# Shaping a minibinder against a bacterial decarboxylase family protein

A valine flanked by lysines and glycines along one helix marks the binding site on this target, a bacterial carboxymuconolactone decarboxylase family protein. Nothing here rests on measurement: structures and binding effects alike are predicted.

Target sequence: MTPYIQELIAIGASVGAHCQPCLTYHVGKAREMGVGEQEIREAVTVGQKVEKGAMSAMRDFSGNLLGSSSQNGSACCSGQASPERKSCCS

Starting minibinder, 91 residues: SSDEEEVFSLAEKALKEFEKEFPSEEGKEAVKAGKELLNKLREKWDEMKSKYLALLIAAVFAQFALNQAKQGRGDAPKALKNVAKELMEMV

In silico complex, binder last:
């Protein structure tokens, strides 16, 4: 597999994993290698689809675990101003 | 191409590992959704605007499936199924 494609995969994986330092590093490295901006954007979009799918599964899991799909009993994670907390709803 | 074969082989191996870790009916349903994604990527390969995009979808999906299999989380089958459906929208 070419180094160009490997960096694009790493970009997509970084977004899917919610790792901002990883994304910054791999985007920078892809640019150094001459990877196009459109290709980088497409890799990010792939990662965003992964993120969306995984988050919907976690929401369903937590809802069922708490005994009601209609109740969002986990208030600590929803609607907070400061978004990224490793101790909340992970 | 050799990159194409390598990526699809990796994705199929990832689904096999996932099914090994999640042999339940829900796990098998998730693997089926992943295989449908890979089949669609193969079918649309020559028609896709960017063939590297097809490789990206397959490879990122494969990496996600392997990571879910390693972690063994209870929501992994639903996550894999939902991710496969989201990626299908790009194909």
């Amino acid at each position: 597999m070419t180094p160009y494609i490997q960096e694009l995969i790493a970009i997509g994986a970084s977004v899917g994993a919610h790792c901002q330092p990883c994304l910054t590093y791999h985007v920078g490295k892809a640019r150094e290698m001459g990877v196009g901006e459109q290709e980088i954007r497409e890799a990010v979009t792939v990662g965003q689809k992964v993120e969306k799918g995984a988050m919907s599964a976690m929401r369903d899991f937590s809802g069922n675990l708490l005994g009601s799909s209609s109740q969002n009993g986990s208030a600590c994670c929803s609607g907070q101003a400061s978004p990224e907390r490793k101790s909340c709803c992970s | 191409s050799s990159d194409e074969e390598e990526v699809f082989s990796l994705a199929e191996k990832a689904l096999k590992e996932f099914e090994k870790e999640f042999p339940s009916e829900e796990g098998k349903e998730a693997v089926k959704a992943g295989k449908e994604l890979l089949n669609k990527l193969r079918e649309k390969w020559d028609e896709m605007k960017s063939k590297y995009l097809a490789l990206l979808i397959a490879a990122v999906f494969a990496q996600f499936a392997l990571n879910q299999a390693k972690q063994g989380r209870g929501d992994a089958p639903k996550a894999l199924k939902n991710v496969a459906k989201e990626l299908m929208e790009m194909v």

That valine, target Val50, meets the binder's third and fourth helices, while binder helix 1 touches the target's N-terminus. Residues below belong to the binder unless marked as the target's. Each mutant is compared with the current lead, initially the starting design, and its mutations carry forward only if it takes the lead.

## 1. Glu6Ile/Asn82Ser

Carrying Glu6Ile/Asn82Ser, the binder is about unchanged in predicted binding. On helix 1, isoleucine gives up the hydrogen bond to the backbone of target Met1. On helix 4, serine bonds to the backbone of target Gly53 instead of to target Ser56, plausibly an even trade.

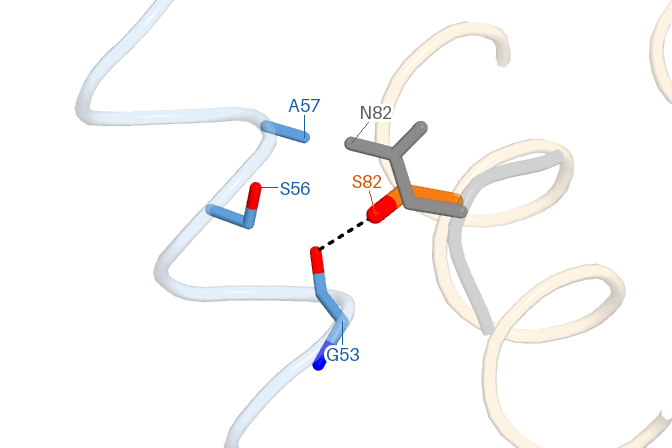
Asn82Ser, old side chain gray and new orange, with target Gly53, Ser56 and Ala57 in blue. Here and below, any dashes link polar atoms that lie close in one sampled model; a bond that most other predictions lack is treated as absent in the text.

## 2. Glu6Asp/Val60Phe

Taken as a pair, Glu6Asp/Val60Phe appears to disfavor modelled binding. Aspartate keeps the bond to target Met1. Phe60, on helix 3, retains target Ile9 and Val46 and adds target Gly12, but Leu56 loses target Ile9. The ring may crowd its neighbor.

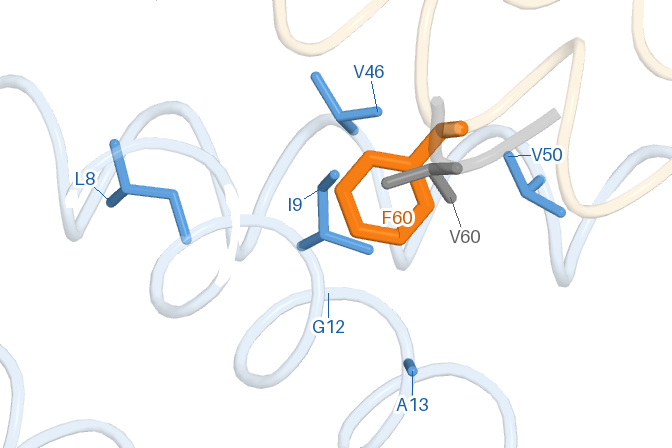
Val60Phe with target Ile9, Gly12 and Val46.

## 3. Phe64Trp

The Phe64Trp mutant's affinity is estimated to be close to that of the current lead. Phenylalanine on helix 3 covers target Val50 and Ala54, whereas tryptophan keeps only the valine. Either aromatic ring seems adequate here.

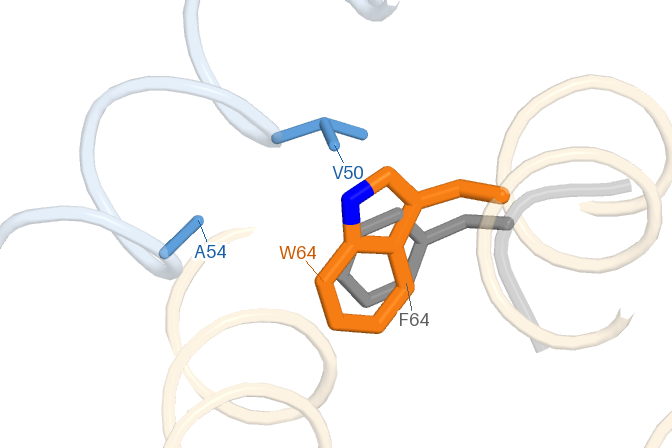
Phe64Trp with target Val50 and Ala54.

## 4. Glu6Ile/Leu56Tyr

Once Glu6Ile/Leu56Tyr is introduced, the binder is predicted to bind more loosely. Leu56, on helix 3, rests against target Leu8, Ile9 and Ala43. Tyrosine keeps these, reaches target Val46 and hydrogen-bonds to the target backbone, while the bonds to target Met1 and Ser56 disappear. Added contacts need not help: burying a bulky ring and its hydroxyl may cost more than it returns.

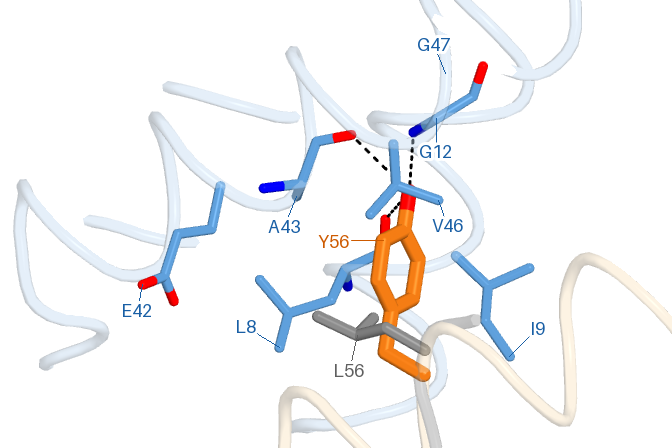
Leu56Tyr with target Leu8, Ile9, Gly12, Ala43 and Val46.

## 5. Val83Lys

Should the binder carry Val83Lys, its affinity is expected to fall sharply. Valine on helix 4 sits against target Val50 and Gly53. The mutant cannot be placed reliably on the target, so its contacts are unknown, but a long, charged side chain probably suits this close, nonpolar spot poorly.

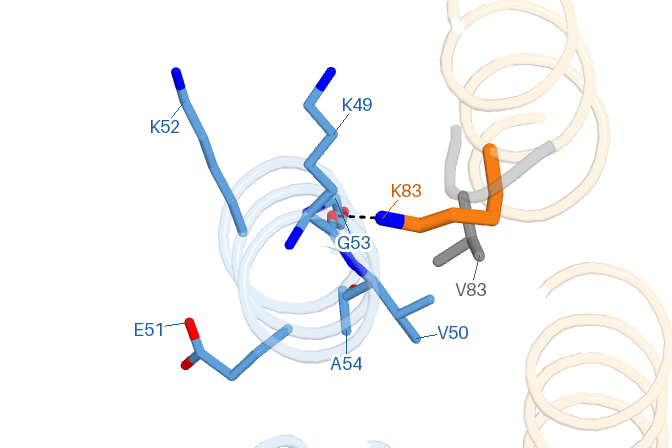
Val83Lys with target Val50, Gly53 and Ala54.

## 6. Ile57Trp/Val60His

With Ile57Trp/Val60His in place, computed binding falls. On helix 3, tryptophan leans on target Val46, which isoleucine only grazed, and histidine adds target Gly12. However, Leu87 leaves target Val50 and Glu89 loses its salt bridge to target Lys49. The extra bulk may disturb how helix 4 seats.

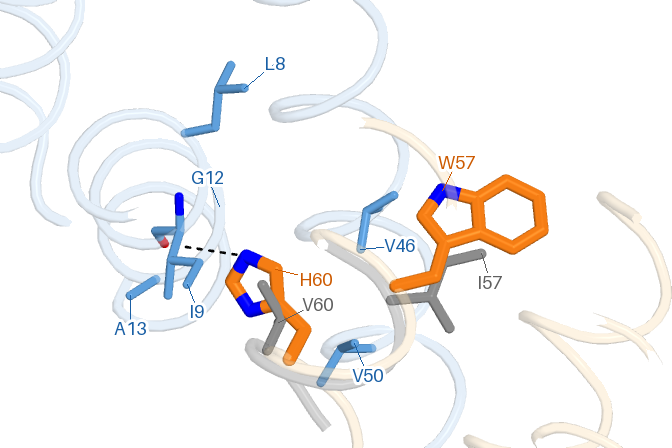
Ile57Trp/Val60His with target Ile9, Gly12 and Val46.

## 7. Glu86Asp

Carrying Glu86Asp, the binder is essentially unchanged in predicted binding. The shorter acid on helix 4 still touches target Lys49 and Lys52 but forms neither of glutamate's salt bridges. These pairs may contribute little, as is common where water competes for charges.

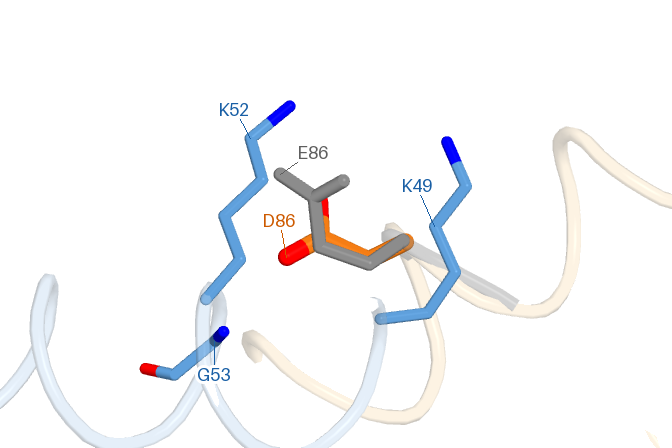
Glu86Asp with target Lys49, Lys52 and Gly53.

## 8. Leu56Val

Taken on its own, Leu56Val appears to favor modelled binding strongly. Valine keeps target Leu8 and Ala43 and exchanges target Ile9 for target Val46. Its compact, branched shape may fit between the target helices more comfortably, although this modest contact change hardly explains so large a gain. This mutant becomes the current lead.

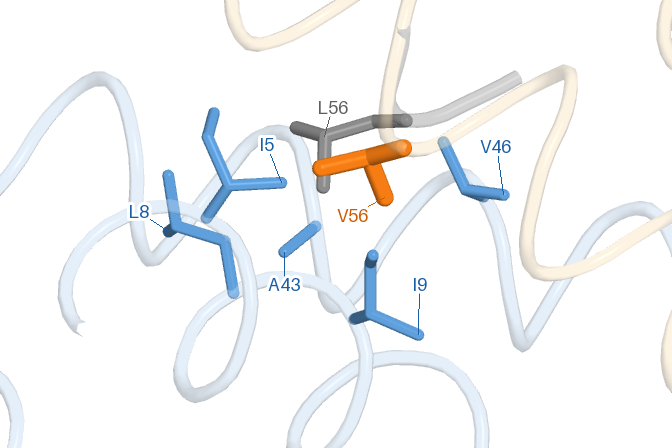
Leu56Val with target Leu8, Ile9, Ala43 and Val46.

## 9. Tyr52Thr/Ala59Gly

The Tyr52Thr/Ala59Gly mutant's affinity is estimated to be higher than that of the current lead. Threonine gives up tyrosine's contact with target Leu8, stays against target Ile5 and Glu39, and hydrogen-bonds to that glutamate. Glycine largely withdraws from target Ile9. Either the new bond or a slimmer helix 3 could account for the gain. Both mutations join Val56 in the current lead.

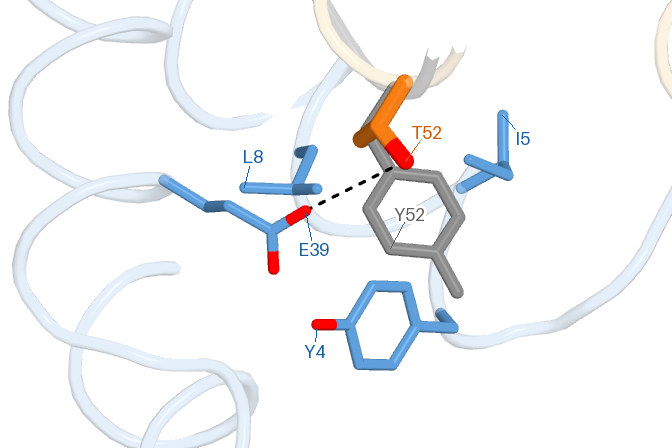
Tyr52Thr with target Ile5, Leu8 and Glu39.

## 10. Leu55Trp/Gln63Ile

Once Leu55Trp/Gln63Ile is introduced, the binder is predicted to bind far more loosely. On helix 3, tryptophan meets target Ile5 as leucine did, and isoleucine firms up a faint contact with target Ala13. Meanwhile, Asp3 loses its packing with target Met1 and its hydrogen bonds to target Thr2, bonding to the methionine's backbone instead. The large ring may displace the target's N-terminus, though neither mutation is tested alone.

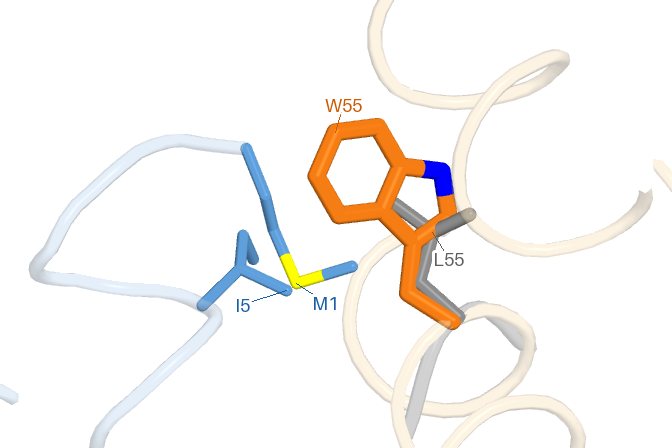
Leu55Trp with target Met1 and Ile5.

## 11. Val7Ala/Val56Ala

Should the binder carry Val7Ala/Val56Ala, its affinity is expected to fall. Ala7, on helix 1, only brushes target Met1, where valine made solid contact. Ala56 surrenders the packing against target Leu8, Ala43 and Val46. Methyl groups are probably too small to cover these nonpolar surfaces.

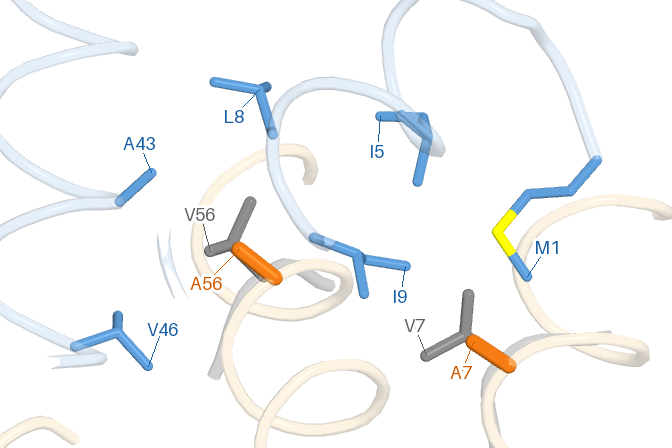
Val7Ala/Val56Ala with target Met1, Leu8, Ala43 and Val46.

## 12. Glu6Ala/Val56Lys

With Glu6Ala/Val56Lys in place, computed binding stays level. Alanine still touches target Met1, without the hydrogen bond. Lysine loses target Val46 but lies along target Leu8 and Ala43 and forms salt bridges with target Glu39 and Glu42. Its flexible stem seems to stand in for valine while its charge finds partners nearby.

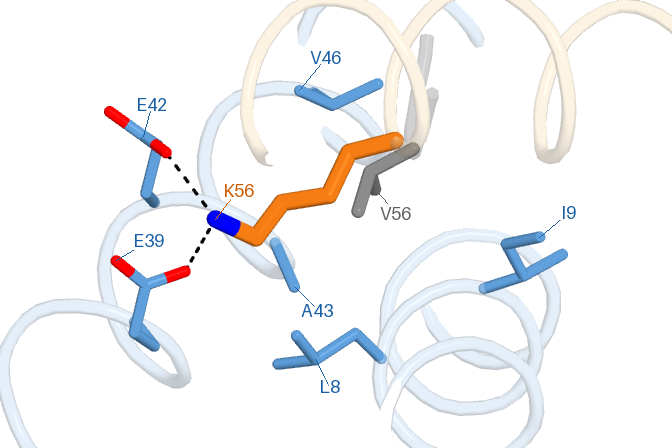
Val56Lys with target Leu8, Glu39, Glu42 and Ala43.

## 13. Leu10Ile/Val83Leu

Carrying Leu10Ile/Val83Leu, the binder is impaired in predicted binding. Position 10, on helix 1, scarcely reaches target Met1 either way. Leu83 keeps target Val50 but shifts from target Gly53 to target Lys49, while Phe64 loses target Ala54 and Lys78 stops packing against target Asp60. The longer side chain may prop the helices apart.

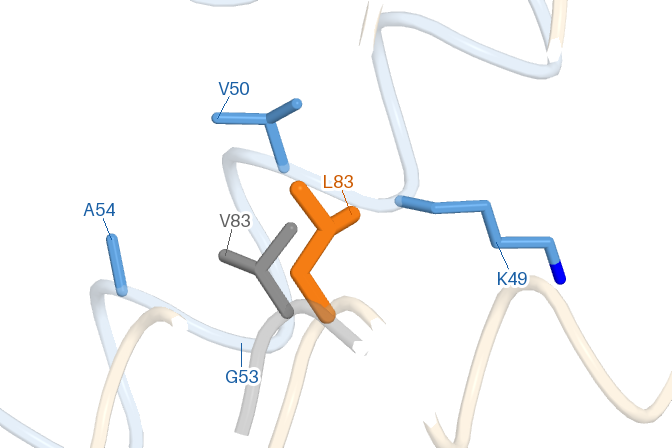
Val83Leu with target Lys49, Val50 and Gly53.

## 14. Leu53Tyr

Taken on its own, Leu53Tyr appears neutral for modelled binding. Leucine on helix 3 skims target Glu42 and Val46, and tyrosine settles against the glutamate. Extra contact at this apparently peripheral position seems to buy little.

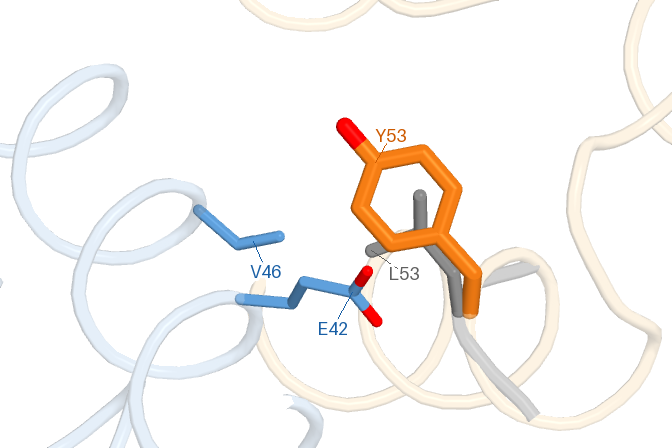
Leu53Tyr with target Glu42 and Val46.

## 15. Gly74Pro/Val83Ala

The Gly74Pro/Val83Ala mutant's affinity is estimated to exceed that of the current lead. Ala83 keeps target Val50 and releases target Gly53, whose backbone now bonds to Asn82 in place of that residue's bond to target Ser56. Asp75 gains target Ala57 and Ala79 gains target Ala54, suggesting a closer approach. Proline just grazes target Phe61, where glycine had no lasting contact, but may stiffen its loop. Either mutation could be responsible, and both are kept.

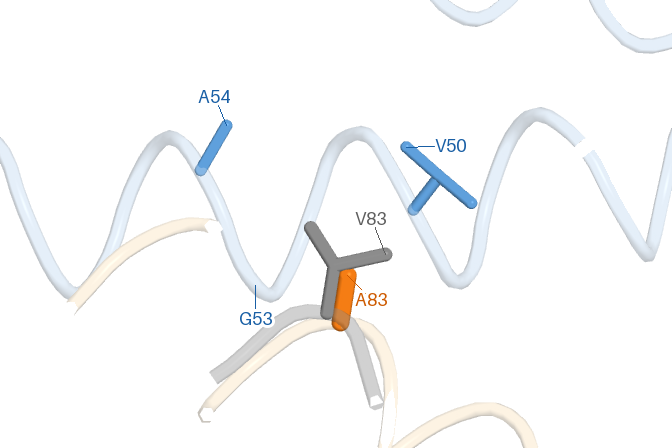
Val83Ala with target Val50, Gly53 and Ala54.

## 16. Glu6Val/Glu89Tyr

Once Glu6Val/Glu89Tyr is introduced, the binder is predicted to bind much as before. Valine stays against target Met1 without a hydrogen bond. Tyr89, on helix 4, finds no consistent partner, and target Lys49 loses its salt bridges to both positions 86 and 89. Those charge pairs again look dispensable.

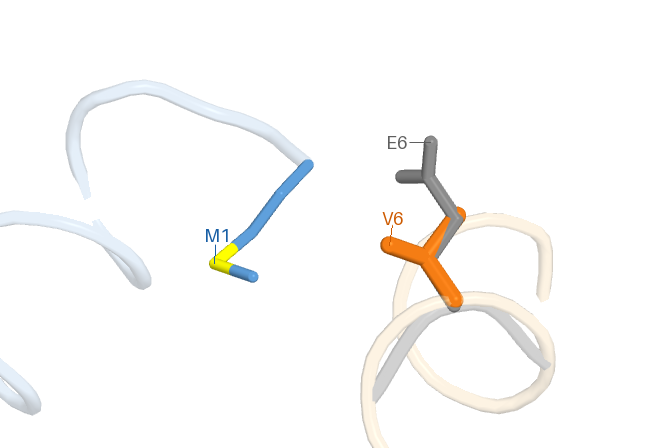
Glu6Val with target Met1.

## The resulting design

The best design comes from mutant 15 and carries Tyr52Thr/Leu56Val/Ala59Gly/Gly74Pro/Val83Ala. Its predicted binding is far better than that of the start, and its interface is modelled with confidence.

Final sequence: SSDEEEVFSLAEKALKEFEKEFPSEEGKEAVKAGKELLNKLREKWDEMKSKTLALVIAGVFAQFALNQAKQGRPDAPKALKNAAKELMEMV

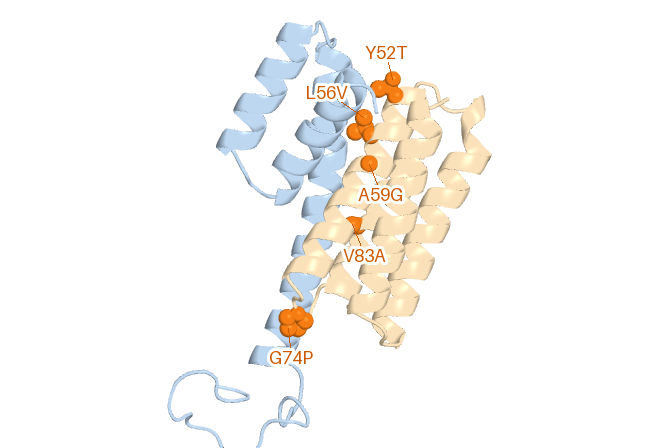
The final complex, with the target pale blue, the binder pale orange and side chains that differ from the start as orange spheres.

## What this target wants

The predictions favor a nonpolar core of modestly sized side chains. Val56 and Val60 together cover target Leu8, Ile9, Ala43 and Val46, while Phe64, Ala83 and Leu87 surround target Val50. Valine at 56 is the only gain traced to a single mutation, though lysine seems tolerated there, within reach of the target's glutamates. Position 64 accepts either phenylalanine or tryptophan. Small residues at 52, 59 and 83, and proline at 74, are favored on the evidence of paired mutations.

Around this core, Asp3 and Val7 hold the target's N-terminus and look worth preserving, whereas the glutamates at 6, 86 and 89 appear replaceable. The predictions argue most directly against lysine at 83. Paired mutations also counsel against leucine at 83, tyrosine or alanine at 56, rings at 60, and tryptophan at 55 combined with isoleucine at 63.